The target is competence protein ComFB from Desulfallaceae.

Target sequence: MKIVNYTELAVKNILNELFENFSAKPNYCDCQLCKSRAAAMALNDLRPRYVTSDAELMAAKASFQSPSENAALVAIVMDAIRKVLNEPKHNFKPLTLE

Starting nanobody, numbered sequentially along the chain: QVQLQESGGGLVQAGGSLRLSCAASGTTLSNVYVGWYRQAPGKQREWVAGIYIEGITQYADFVKGRFTISRDNAKNTVFLQMNSLKPEDTAVYYCNRFDKELRELAEPWGKGTQVTVSS

Predicted complex (target, then binder):
């Protein structure tokens, strides 16, 4: 059984670029943990979009070009990055579950 | 009641400048994402620029440094300074804010402000 959350793909696609908007901040960090924490936090605040076919995937991609869905994606990801950078946890161990 | 009012549009010749305003009542804009969008006749509404917390701004590729979004917290207003205007910038311009509770842009959209750029 294969399902894909398109919202997760959308976040991953823009995460690095949106992170760079914070690069001049004194608390900036782009390590893998900070990026993973920001992505996880953003995904927990976004509506999931599960799909099971290429046709549904293309429809989901097209819907994220709408003003409302695009605004939610960008705003929530940027807010998550800000929160992560304001409360760094670099010395926390990452997930070890497989 | 949260309301956003767009203003500052008008008729301008190509190469000219306009400054659009997005004034809010019933909410503050200081710590919320605000975006400018535009819609030309027969086209879908498209994102132009956004301003976020921490003074971070983002722009669509077609802006190419011609527009600047800014926020004045004392006036509870977001601005879009539009320079080097082209005829293809002709559209109704809208602002909207992200509603964190709904996890989407607020509804309904405002009336917008018409920008017309003559060649």
């Amino acid at each position: 059984m294969k399902i894909v959350n398109y919202t997760e793909l959308a976040v991953k696609n823009i995460l690095n670029e949106l992170f760079e908007n914070f690069s001049a901040k004194p608390n900036y960090c782009d390590c893998q943990l900070c990026k993973s924490r920001a992505a996880a936090m953003a995904l927990n605040d976004l509506r999931p979009r599960y799909v099971t076919s290429d046709a549904e995937l293309m429809a989901a991609k097209a819907s994220f070009q709408s003003p409302s869905e695009n605004a939610a994606l960008v705003a929530i990801v940027m807010d998550a990055i800000r929160k992560v950078l304001n409360e760094p946890k670099h010395n926390f161990k990452p997930l070890t579950l497989e | 009641q949260v309301q956003l009012q767009e203003s500052g549009g008008g008729l301008v010749q190509a190469g000219g400048s306009l400054r659009l305003s997005c004034a809010a009542s019933g909410t503050t804009l200081s710590n919320v994402y605000v975006g400018w969008y535009r819609q030309a006749p027969g086209k879908q509404r498209e994102w132009v620029a956004g301003i976020y917390i921490e003074g971070i701004t983002q722009y669509a590729d077609f802006v190419k440094g011609r527009f600047t979004i800014s926020r004045d917290n004392a006036k509870n207003t977001v601005f879009l300074q539009m320079n080097s205007l082209k005829p293809e910038d002709t559209a109704v311009y809208y602002c909207n804010r992200f509603d964190k509770e709904l996890r989407e842009l607020a509804e309904p959209w405002g009336k917008g402000t018409q920008v017309t750029v003559s060649s």

All structures and effects described here are computed predictions of the binding interface, not measurements.

The binder's Glu54, in CDR2, forms a salt bridge and a backbone hydrogen bond with the target's Lys25 and rests against its Arg82. Does tryosine-sized bulk here, with tyrosine in place of Glu54, improve predicted binding? No, it is a regression, and the starting design stays. The variant cannot be placed reliably on the target. Removing a negative charge between two basic residues is a likely cause.

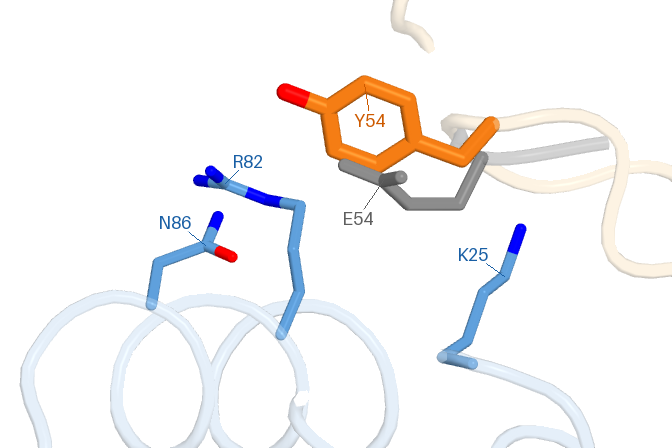
Tyrosine in place of Glu54, overlaid on the earlier pose, with the old side chain gray, the new one orange and the target's Lys25, Arg82 and Asn86 blue. The close-ups each come from a single predicted structure, whose polar contacts are dashed; the description keeps to bonds found in a majority of the models.

The binder's Tyr52, in CDR2, touches the target's Met78, while Leu105, in CDR3, lies against target Pro67, Ser68 and Ala71. Do asparagine in place of Tyr52 and tyrosine in place of Leu105 make this a weaker binder in the prediction? Yes, weaker, so neither is kept. No dependable pose emerges. Asparagine may offer too little nonpolar surface, or tyrosine may crowd its site; the two effects cannot be separated.

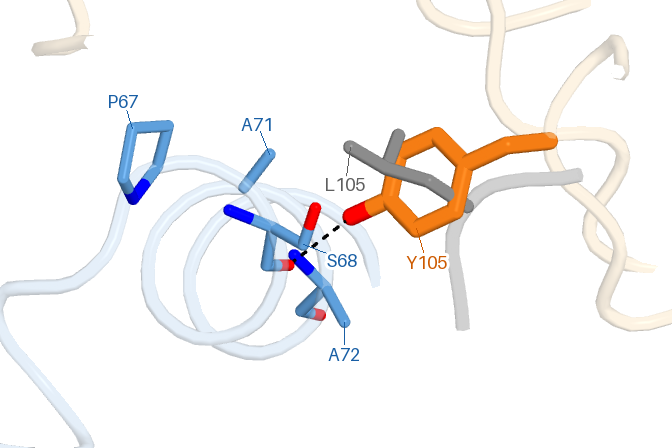
Tyrosine in place of Leu105, with the target's Pro67, Ser68, Ala71 and Ala72.

The binder's Ile56, in CDR2, nestles among the target's Asn21, Phe22, Lys25 and Met78. Does lysine in place of Ile56 push the predicted affinity up or down? Down, and the starting design stands. The variant's placement is uncertain, but a positive charge probably suits neither the oily Phe22 and Met78 nor the like-charged Lys25.

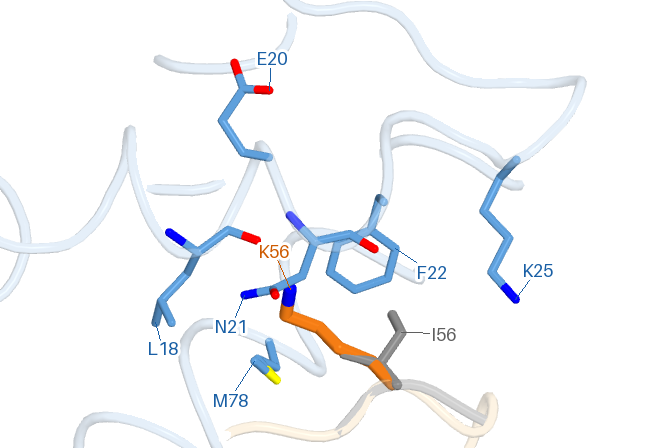
Lysine in place of Ile56, overlaid on the earlier pose near the target's Asn21, Phe22, Lys25 and Met78.

The binder's Tyr33, in CDR1, contacts the target's Ala75, and Tyr52 contacts its Met78. Do lysine in place of Tyr33 and proline in place of Tyr52 improve modelled binding? No, they set it back and are dropped. The model finds no convincing arrangement. Two aromatic rings leave a nonpolar stretch of target helix, and proline could also distort CDR2, so either substitution may be responsible.

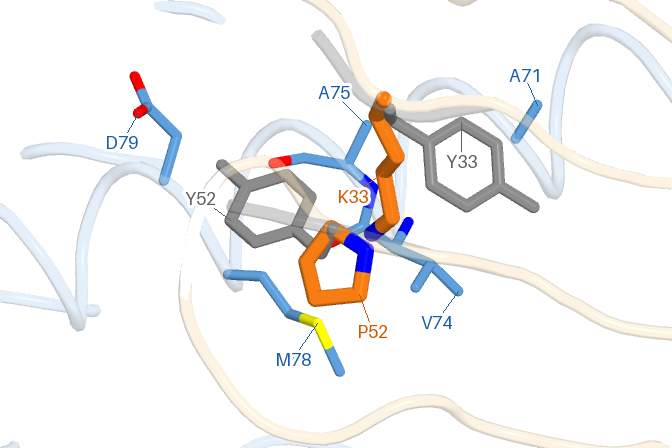
Lysine in place of Tyr33 and proline in place of Tyr52, overlaid on the earlier pose beside the target's Ala71, Val74, Ala75 and Met78.

The binder's Gln58, in CDR2, hydrogen-bonds to the target's Asn21 and touches its Met78. In CDR3, Phe98 covers target Ala72, Ala75 and Ile76, and Leu102 has no lasting contact. Do histidine in place of Gln58, isoleucine in place of Phe98 and arginine in place of Leu102 weaken predicted binding? No, they strengthen it, and all three enter the best design so far. His58 keeps the old contacts, adds a hydrogen bond to target Glu17 and reaches Leu18. Ile98 sits on target Ala71 and Ala72, while Arg102 finds no steady partner. Elsewhere, binder Glu54 loses its salt bridge to target Lys25, and binder Lys100 is no longer close to the like-charged target Lys83. Histidine's added contacts are a plausible explanation, though its share is not isolated.

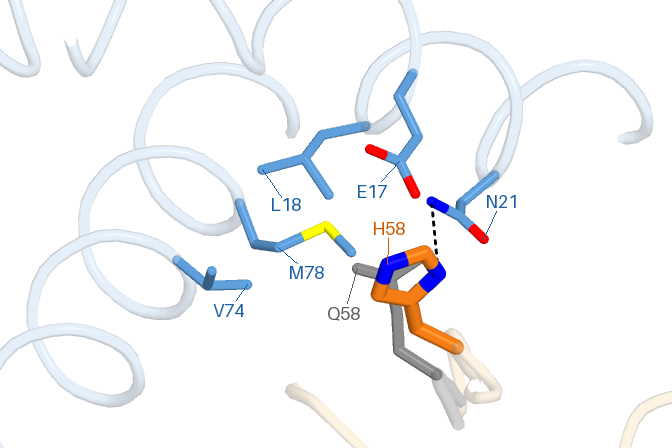
Histidine in place of Gln58, with the target's Glu17, Leu18, Asn21 and Met78.

The binder's Ile98 now rests on the target's Ala71 and Ala72. Would you expect aspartate in place of Ile98 to move affinity up or down? The prediction is sharply down, so isoleucine stays. No trustworthy pose is found. Alanine side chains offer a carboxylate nothing to pair with, which would make it costly to bury here.

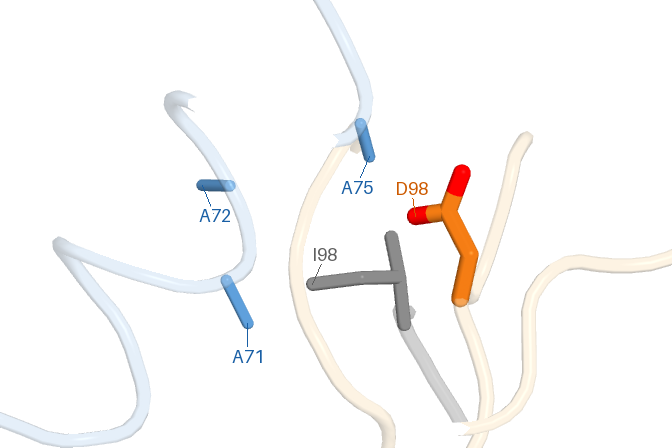
Aspartate in place of Ile98, with the target's Ala71, Ala72 and Ala75.

The binder's Leu105 lies across the target's Pro67, Ser68 and Ala71, with a backbone hydrogen bond to Ser68. Is valine in place of Leu105 a predicted improvement? No, a regression, and leucine is retained. Valine keeps its contact and hydrogen bond with Ser68 but loses Pro67 and Ala71, and binder His58 slips off target Leu18. The shorter side chain seems unable to span this patch.

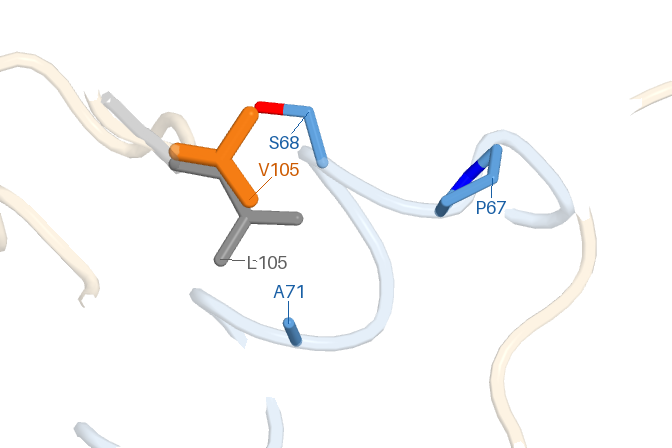
Valine in place of Leu105, with the target's Pro67, Ser68 and Ala71.

In the best design so far, Glu54 forms a salt bridge with the target's Arg82 and a backbone hydrogen bond with its Lys25. Does aspartate in place of Glu54 weaken computed binding? Yes, it does, and glutamate remains. Aspartate only grazes those two residues, and binder Lys100 again comes near target Lys83. The charge is the same, so the loss of one methylene's reach is the likely problem.

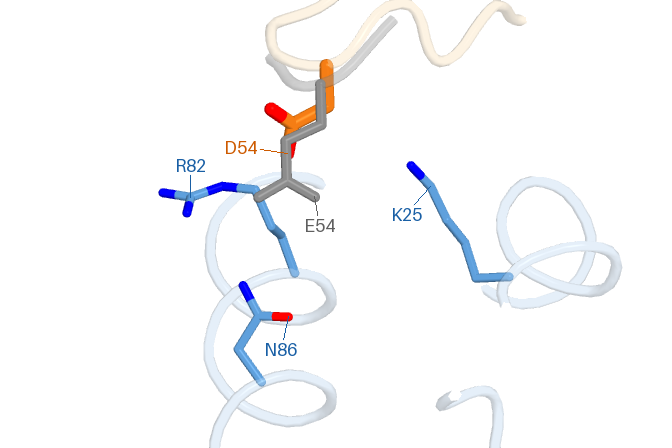
Aspartate in place of Glu54, with the target's Lys25, Arg82 and Asn86.

The binder's Tyr52 covers the target's Val74, Ala75 and Met78, and Ile53 leans on its Arg82. Binder Arg103, in CDR3, makes a salt bridge and a hydrogen bond with target Asp45, though it also lies near Arg47. Which way does predicted affinity go with methionine in place of Tyr52, glutamate in place of Ile53 and glycine in place of Arg103? Far down, and none is adopted. The pose becomes uncertain. Losing the ring, bringing an acid near target Asp79 and removing the link to Asp45 could each contribute.

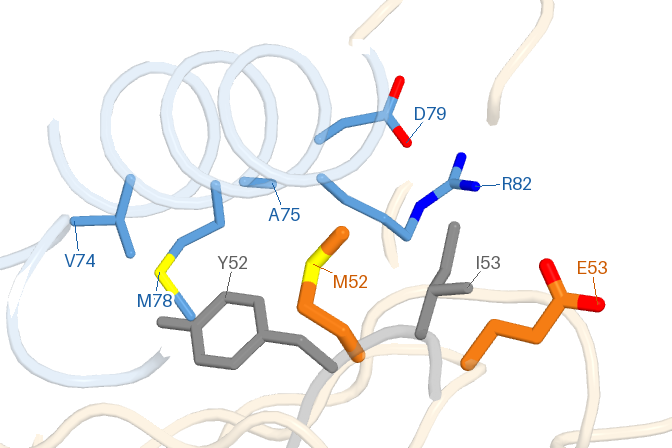
Methionine in place of Tyr52 and glutamate in place of Ile53, with the target's Val74, Ala75, Met78, Asp79 and Arg82.

The binder's Ile56 still sits among the target's Asn21, Phe22, Lys25 and Met78. Does phenylalanine in place of Ile56 improve predicted binding? No, it worsens it, so isoleucine is kept. The ring touches the same four residues, but binder Glu54 no longer presses against target Arg82. Nonpolar character alone appears insufficient, perhaps because the extra bulk nudges the loop.

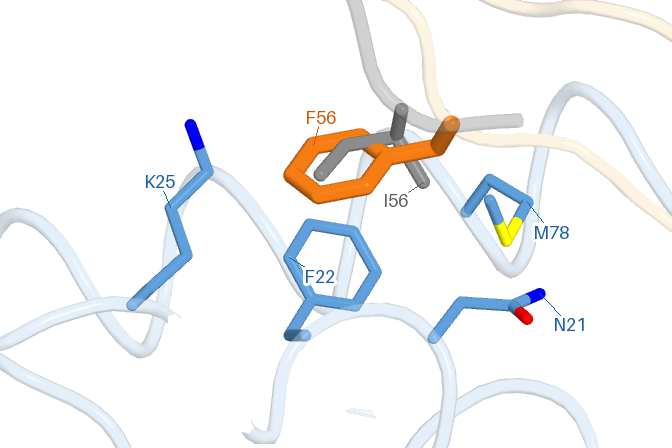
Phenylalanine in place of Ile56, with the target's Asn21, Phe22, Lys25 and Met78.

The binder's Val32, in CDR1, makes no consistent contact with the target. Does asparagine in place of Val32 give a weaker binder in the model? No, a stronger one, which becomes the best design so far. Asparagine makes no consistent contact either, so the contacts do not explain the gain. An effect on the loop's shape is possible.

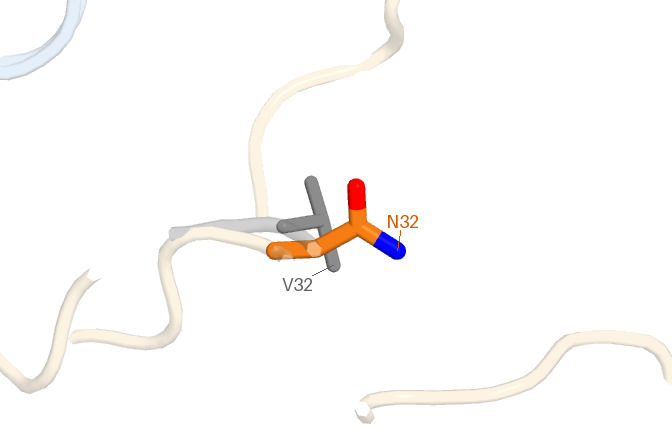
Asparagine in place of Val32, with no target residue close enough to draw.

The binder's His58 hydrogen-bonds to the target's Glu17 and Asn21 and touches its Leu18 and Met78, while Ile98 touches target Ala71. Do glutamine in place of His58 and phenylalanine in place of Ile98 raise or lower expected affinity? They lower it greatly and are discarded. Gln58 retains only Met78, although Phe98 spreads over target Ala71, Ala72, Ala75 and Ile76. Binder Glu54 switches its salt bridge from target Arg82 to Lys25, Ile56 loses touch with that lysine, and Arg103 loses its salt bridge to target Asp45. Since both substitutions restore starting residues, the earlier gain probably owed much to one or both of these positions.

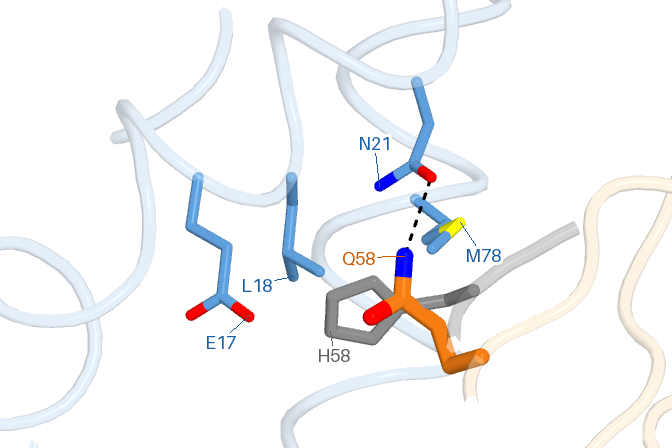
Glutamine in place of His58, with the target's Glu17, Leu18, Asn21 and Met78.

The binder's Ile53, in CDR2, rests against the target's Arg82, and Ile98 against its Ala71. Do lysine in place of Ile53 and leucine in place of Ile98 improve predicted binding? Yes, and both join the best design so far. Lys53 forms a salt bridge with target Asp79 and still touches Arg82, despite their like charges. Leu98 reaches both Ala71 and Ala72. The new charge pair and a better nonpolar fit may both help.

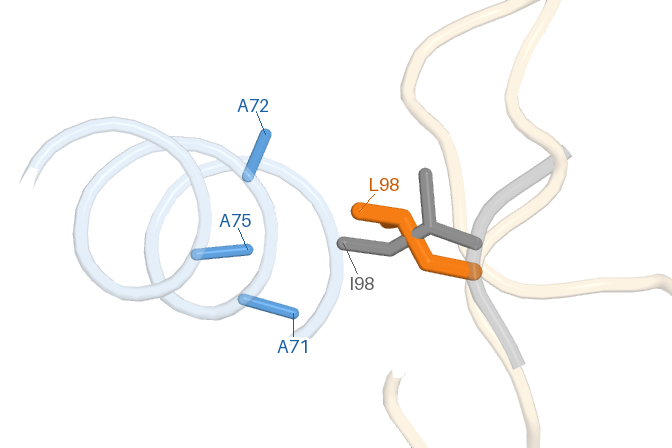
Leucine in place of Ile98, with the target's Ala71, Ala72 and Ala75.

The binder's Leu98 lies on the target's Ala71 and Ala72. Does isoleucine in place of Leu98, with Lys53 retained, weaken modelled binding? Yes, greatly, so leucine stays. The variant has no reliable pose. Lys53 therefore does not deliver the preceding gain alone. Isoleucine served while position 53 was also isoleucine, which suggests that the preferred shape at 98 depends on the rest of the interface.

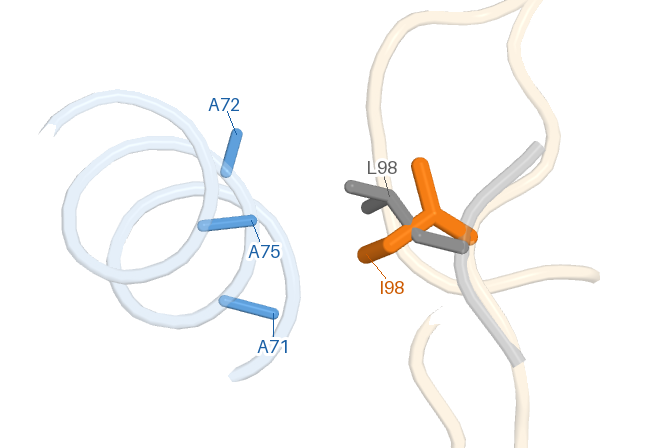
Isoleucine in place of Leu98, overlaid on the earlier pose beside the target's Ala71, Ala72 and Ala75.

The binder's Asn31, in CDR1, has no steady partner on the target. Does aspartate in place of Asn31 send predicted affinity up or down? Down, and it is not kept. Aspartate has no partner either, but other contacts change. Binder Tyr52 leaves target Val74 and hydrogen-bonds to Asp79, and binder Thr57 gains a backbone hydrogen bond to target Asn21. Binder Lys53 loses its packing against target Arg82, and Glu54 its salt bridge there. Those indirect losses may outweigh the new bonds.

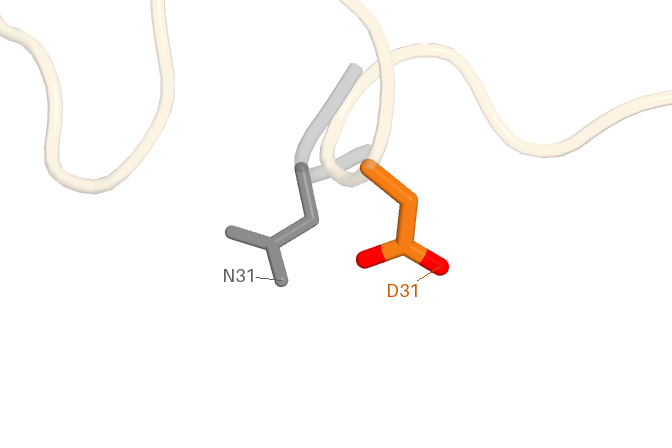
Aspartate in place of Asn31, with no target residue near enough to show.

The binder's Gly55, in CDR2, also lacks a regular target contact. Is aspartate in place of Gly55 an improvement in computed binding? No, a regression, so glycine remains. Aspartate forms no lasting contact. Binder Tyr52 gives up target Val74 and Ala75 to binder Tyr33 and hydrogen-bonds to target Asp79, while binder His58 loses its hydrogen bond to target Asn21. Glycine may allow a backbone turn that positions its neighbors.

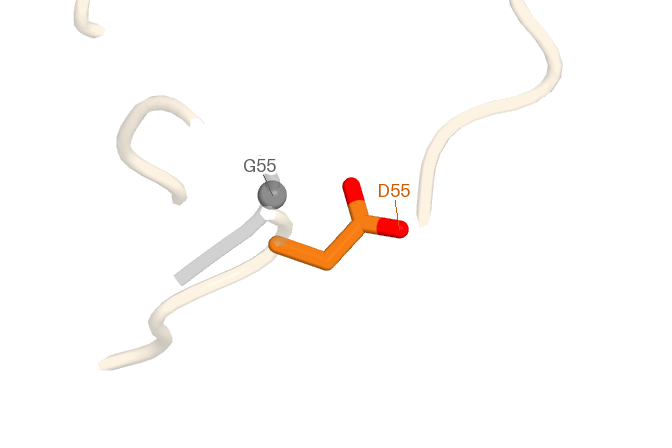
Aspartate in place of Gly55, with no target residue within drawing range.

The binder's Glu54 lies against the target's Arg82 and forms a salt bridge with it. Does leucine in place of Glu54 weaken predicted binding? Yes, by a wide margin, and glutamate is retained. The model cannot settle on a pose. Together with the tyrosine and aspartate variants, this suggests that the position needs both negative charge and sufficient length.

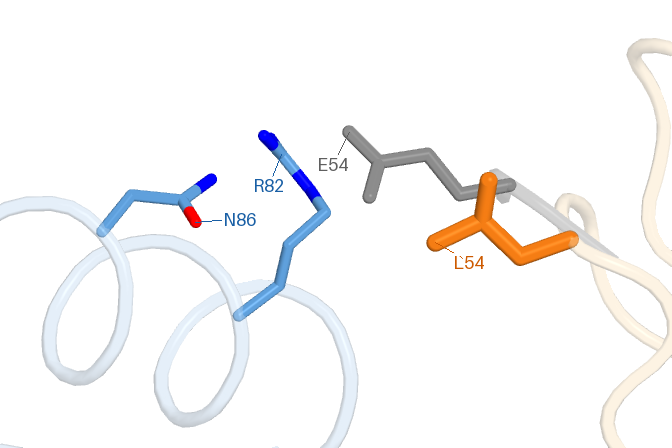
Leucine in place of Glu54, with the target's Arg82 and Asn86.

The binder's Ile56 contacts the target's Asn21, Phe22, Lys25 and Met78. What is your view of threonine in place of Ile56: is predicted affinity up or down? Steeply down, leaving the best design so far unchanged. No credible pose results. Threonine branches like isoleucine but is smaller and polar. Given the lysine and phenylalanine results, the site seems to prefer a medium-sized hydrocarbon side chain.

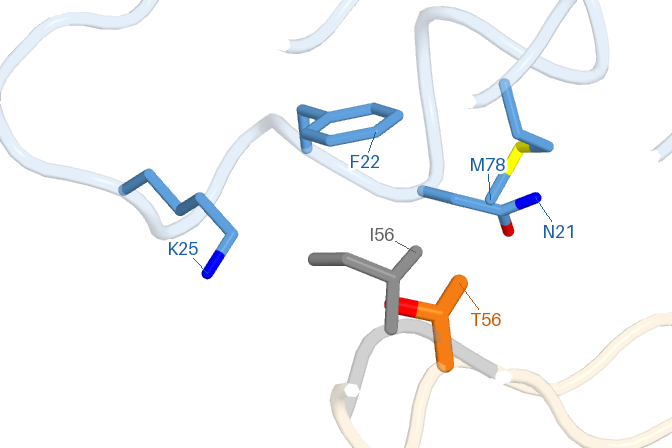
Threonine in place of Ile56, with the target's Asn21, Phe22, Lys25 and Met78.

The binder's Gly55 and its CDR3 residue Lys100 make no steady contacts, while Leu98 rests on the target's Ala71 and Ala72. Do aspartate in place of Gly55, isoleucine in place of Leu98 and phenylalanine in place of Lys100 improve predicted binding? No, they bring a large regression, and none is kept. The binder shifts on the target. Asp55 pairs with target Arg82, Ile98 moves to Ser68, and Phe100 covers Ala72, Ala75 and Ile76. However, binder Tyr52 loses target Val74 and Met78, and binder Lys53 stops packing against target Arg82 and approaches the like-charged Lys83. The first two substitutions each did harm alone, so phenylalanine's own effect is unclear.

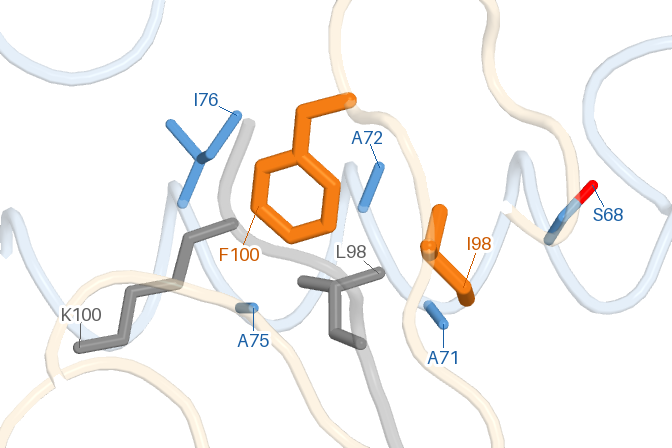
Isoleucine in place of Leu98 and phenylalanine in place of Lys100, with the target's Ser68, Ala71, Ala72, Ala75 and Ile76.

The best design overall carries Asn32, Lys53, His58, Leu98 and Arg102. It is predicted to bind far better than the starting nanobody, and its interface is modelled with confidence.

Final sequence: QVQLQESGGGLVQAGGSLRLSCAASGTTLSNNYVGWYRQAPGKQREWVAGIYKEGITHYADFVKGRFTISRDNAKNTVFLQMNSLKPEDTAVYYCNRLDKERRELAEPWGKGTQVTVSS

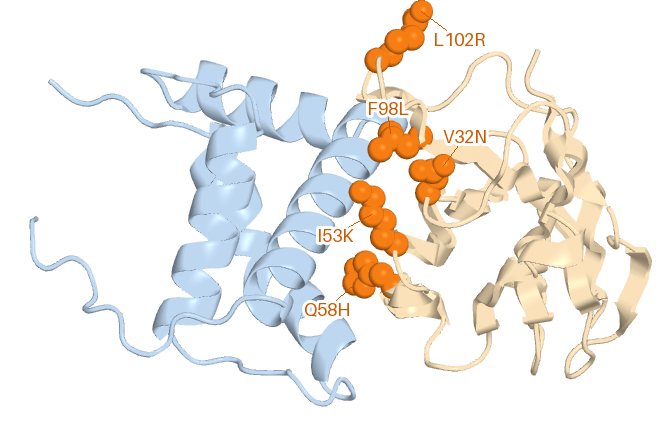
The final complex, with the target pale blue, the binder pale orange and the side chains that differ from the start as orange spheres.

For this target, the predictions favor well-fitted nonpolar side chains on its helices, bordered by polar partners. On the binder, that means isoleucine at 56 against target Phe22 and Met78, leucine at 98 over Ala71 and Ala72, and leucine at 105 across Pro67, Ser68 and Ala71. Binder Tyr33 and Tyr52 cover the stretch from target Ala71 to Met78, though neither was tested alone.

Around this core, the predictions favor a full-length glutamate at binder position 54 for target Arg82. Changes made in combination also support histidine at 58 for target Glu17 and Asn21, lysine at 53 for Asp79 when leucine occupies 98, and arginine at 103 for Asp45. Away from direct contact, asparagine is favored at 32.

The predictions argue against charge at binder positions 56 and 98, shorter side chains at 54, 56 and 105, extra bulk at 56, and aspartate at 31 or 55. Even swapping leucine for isoleucine can be costly, and new contacts offer little when they displace those that hold the pose.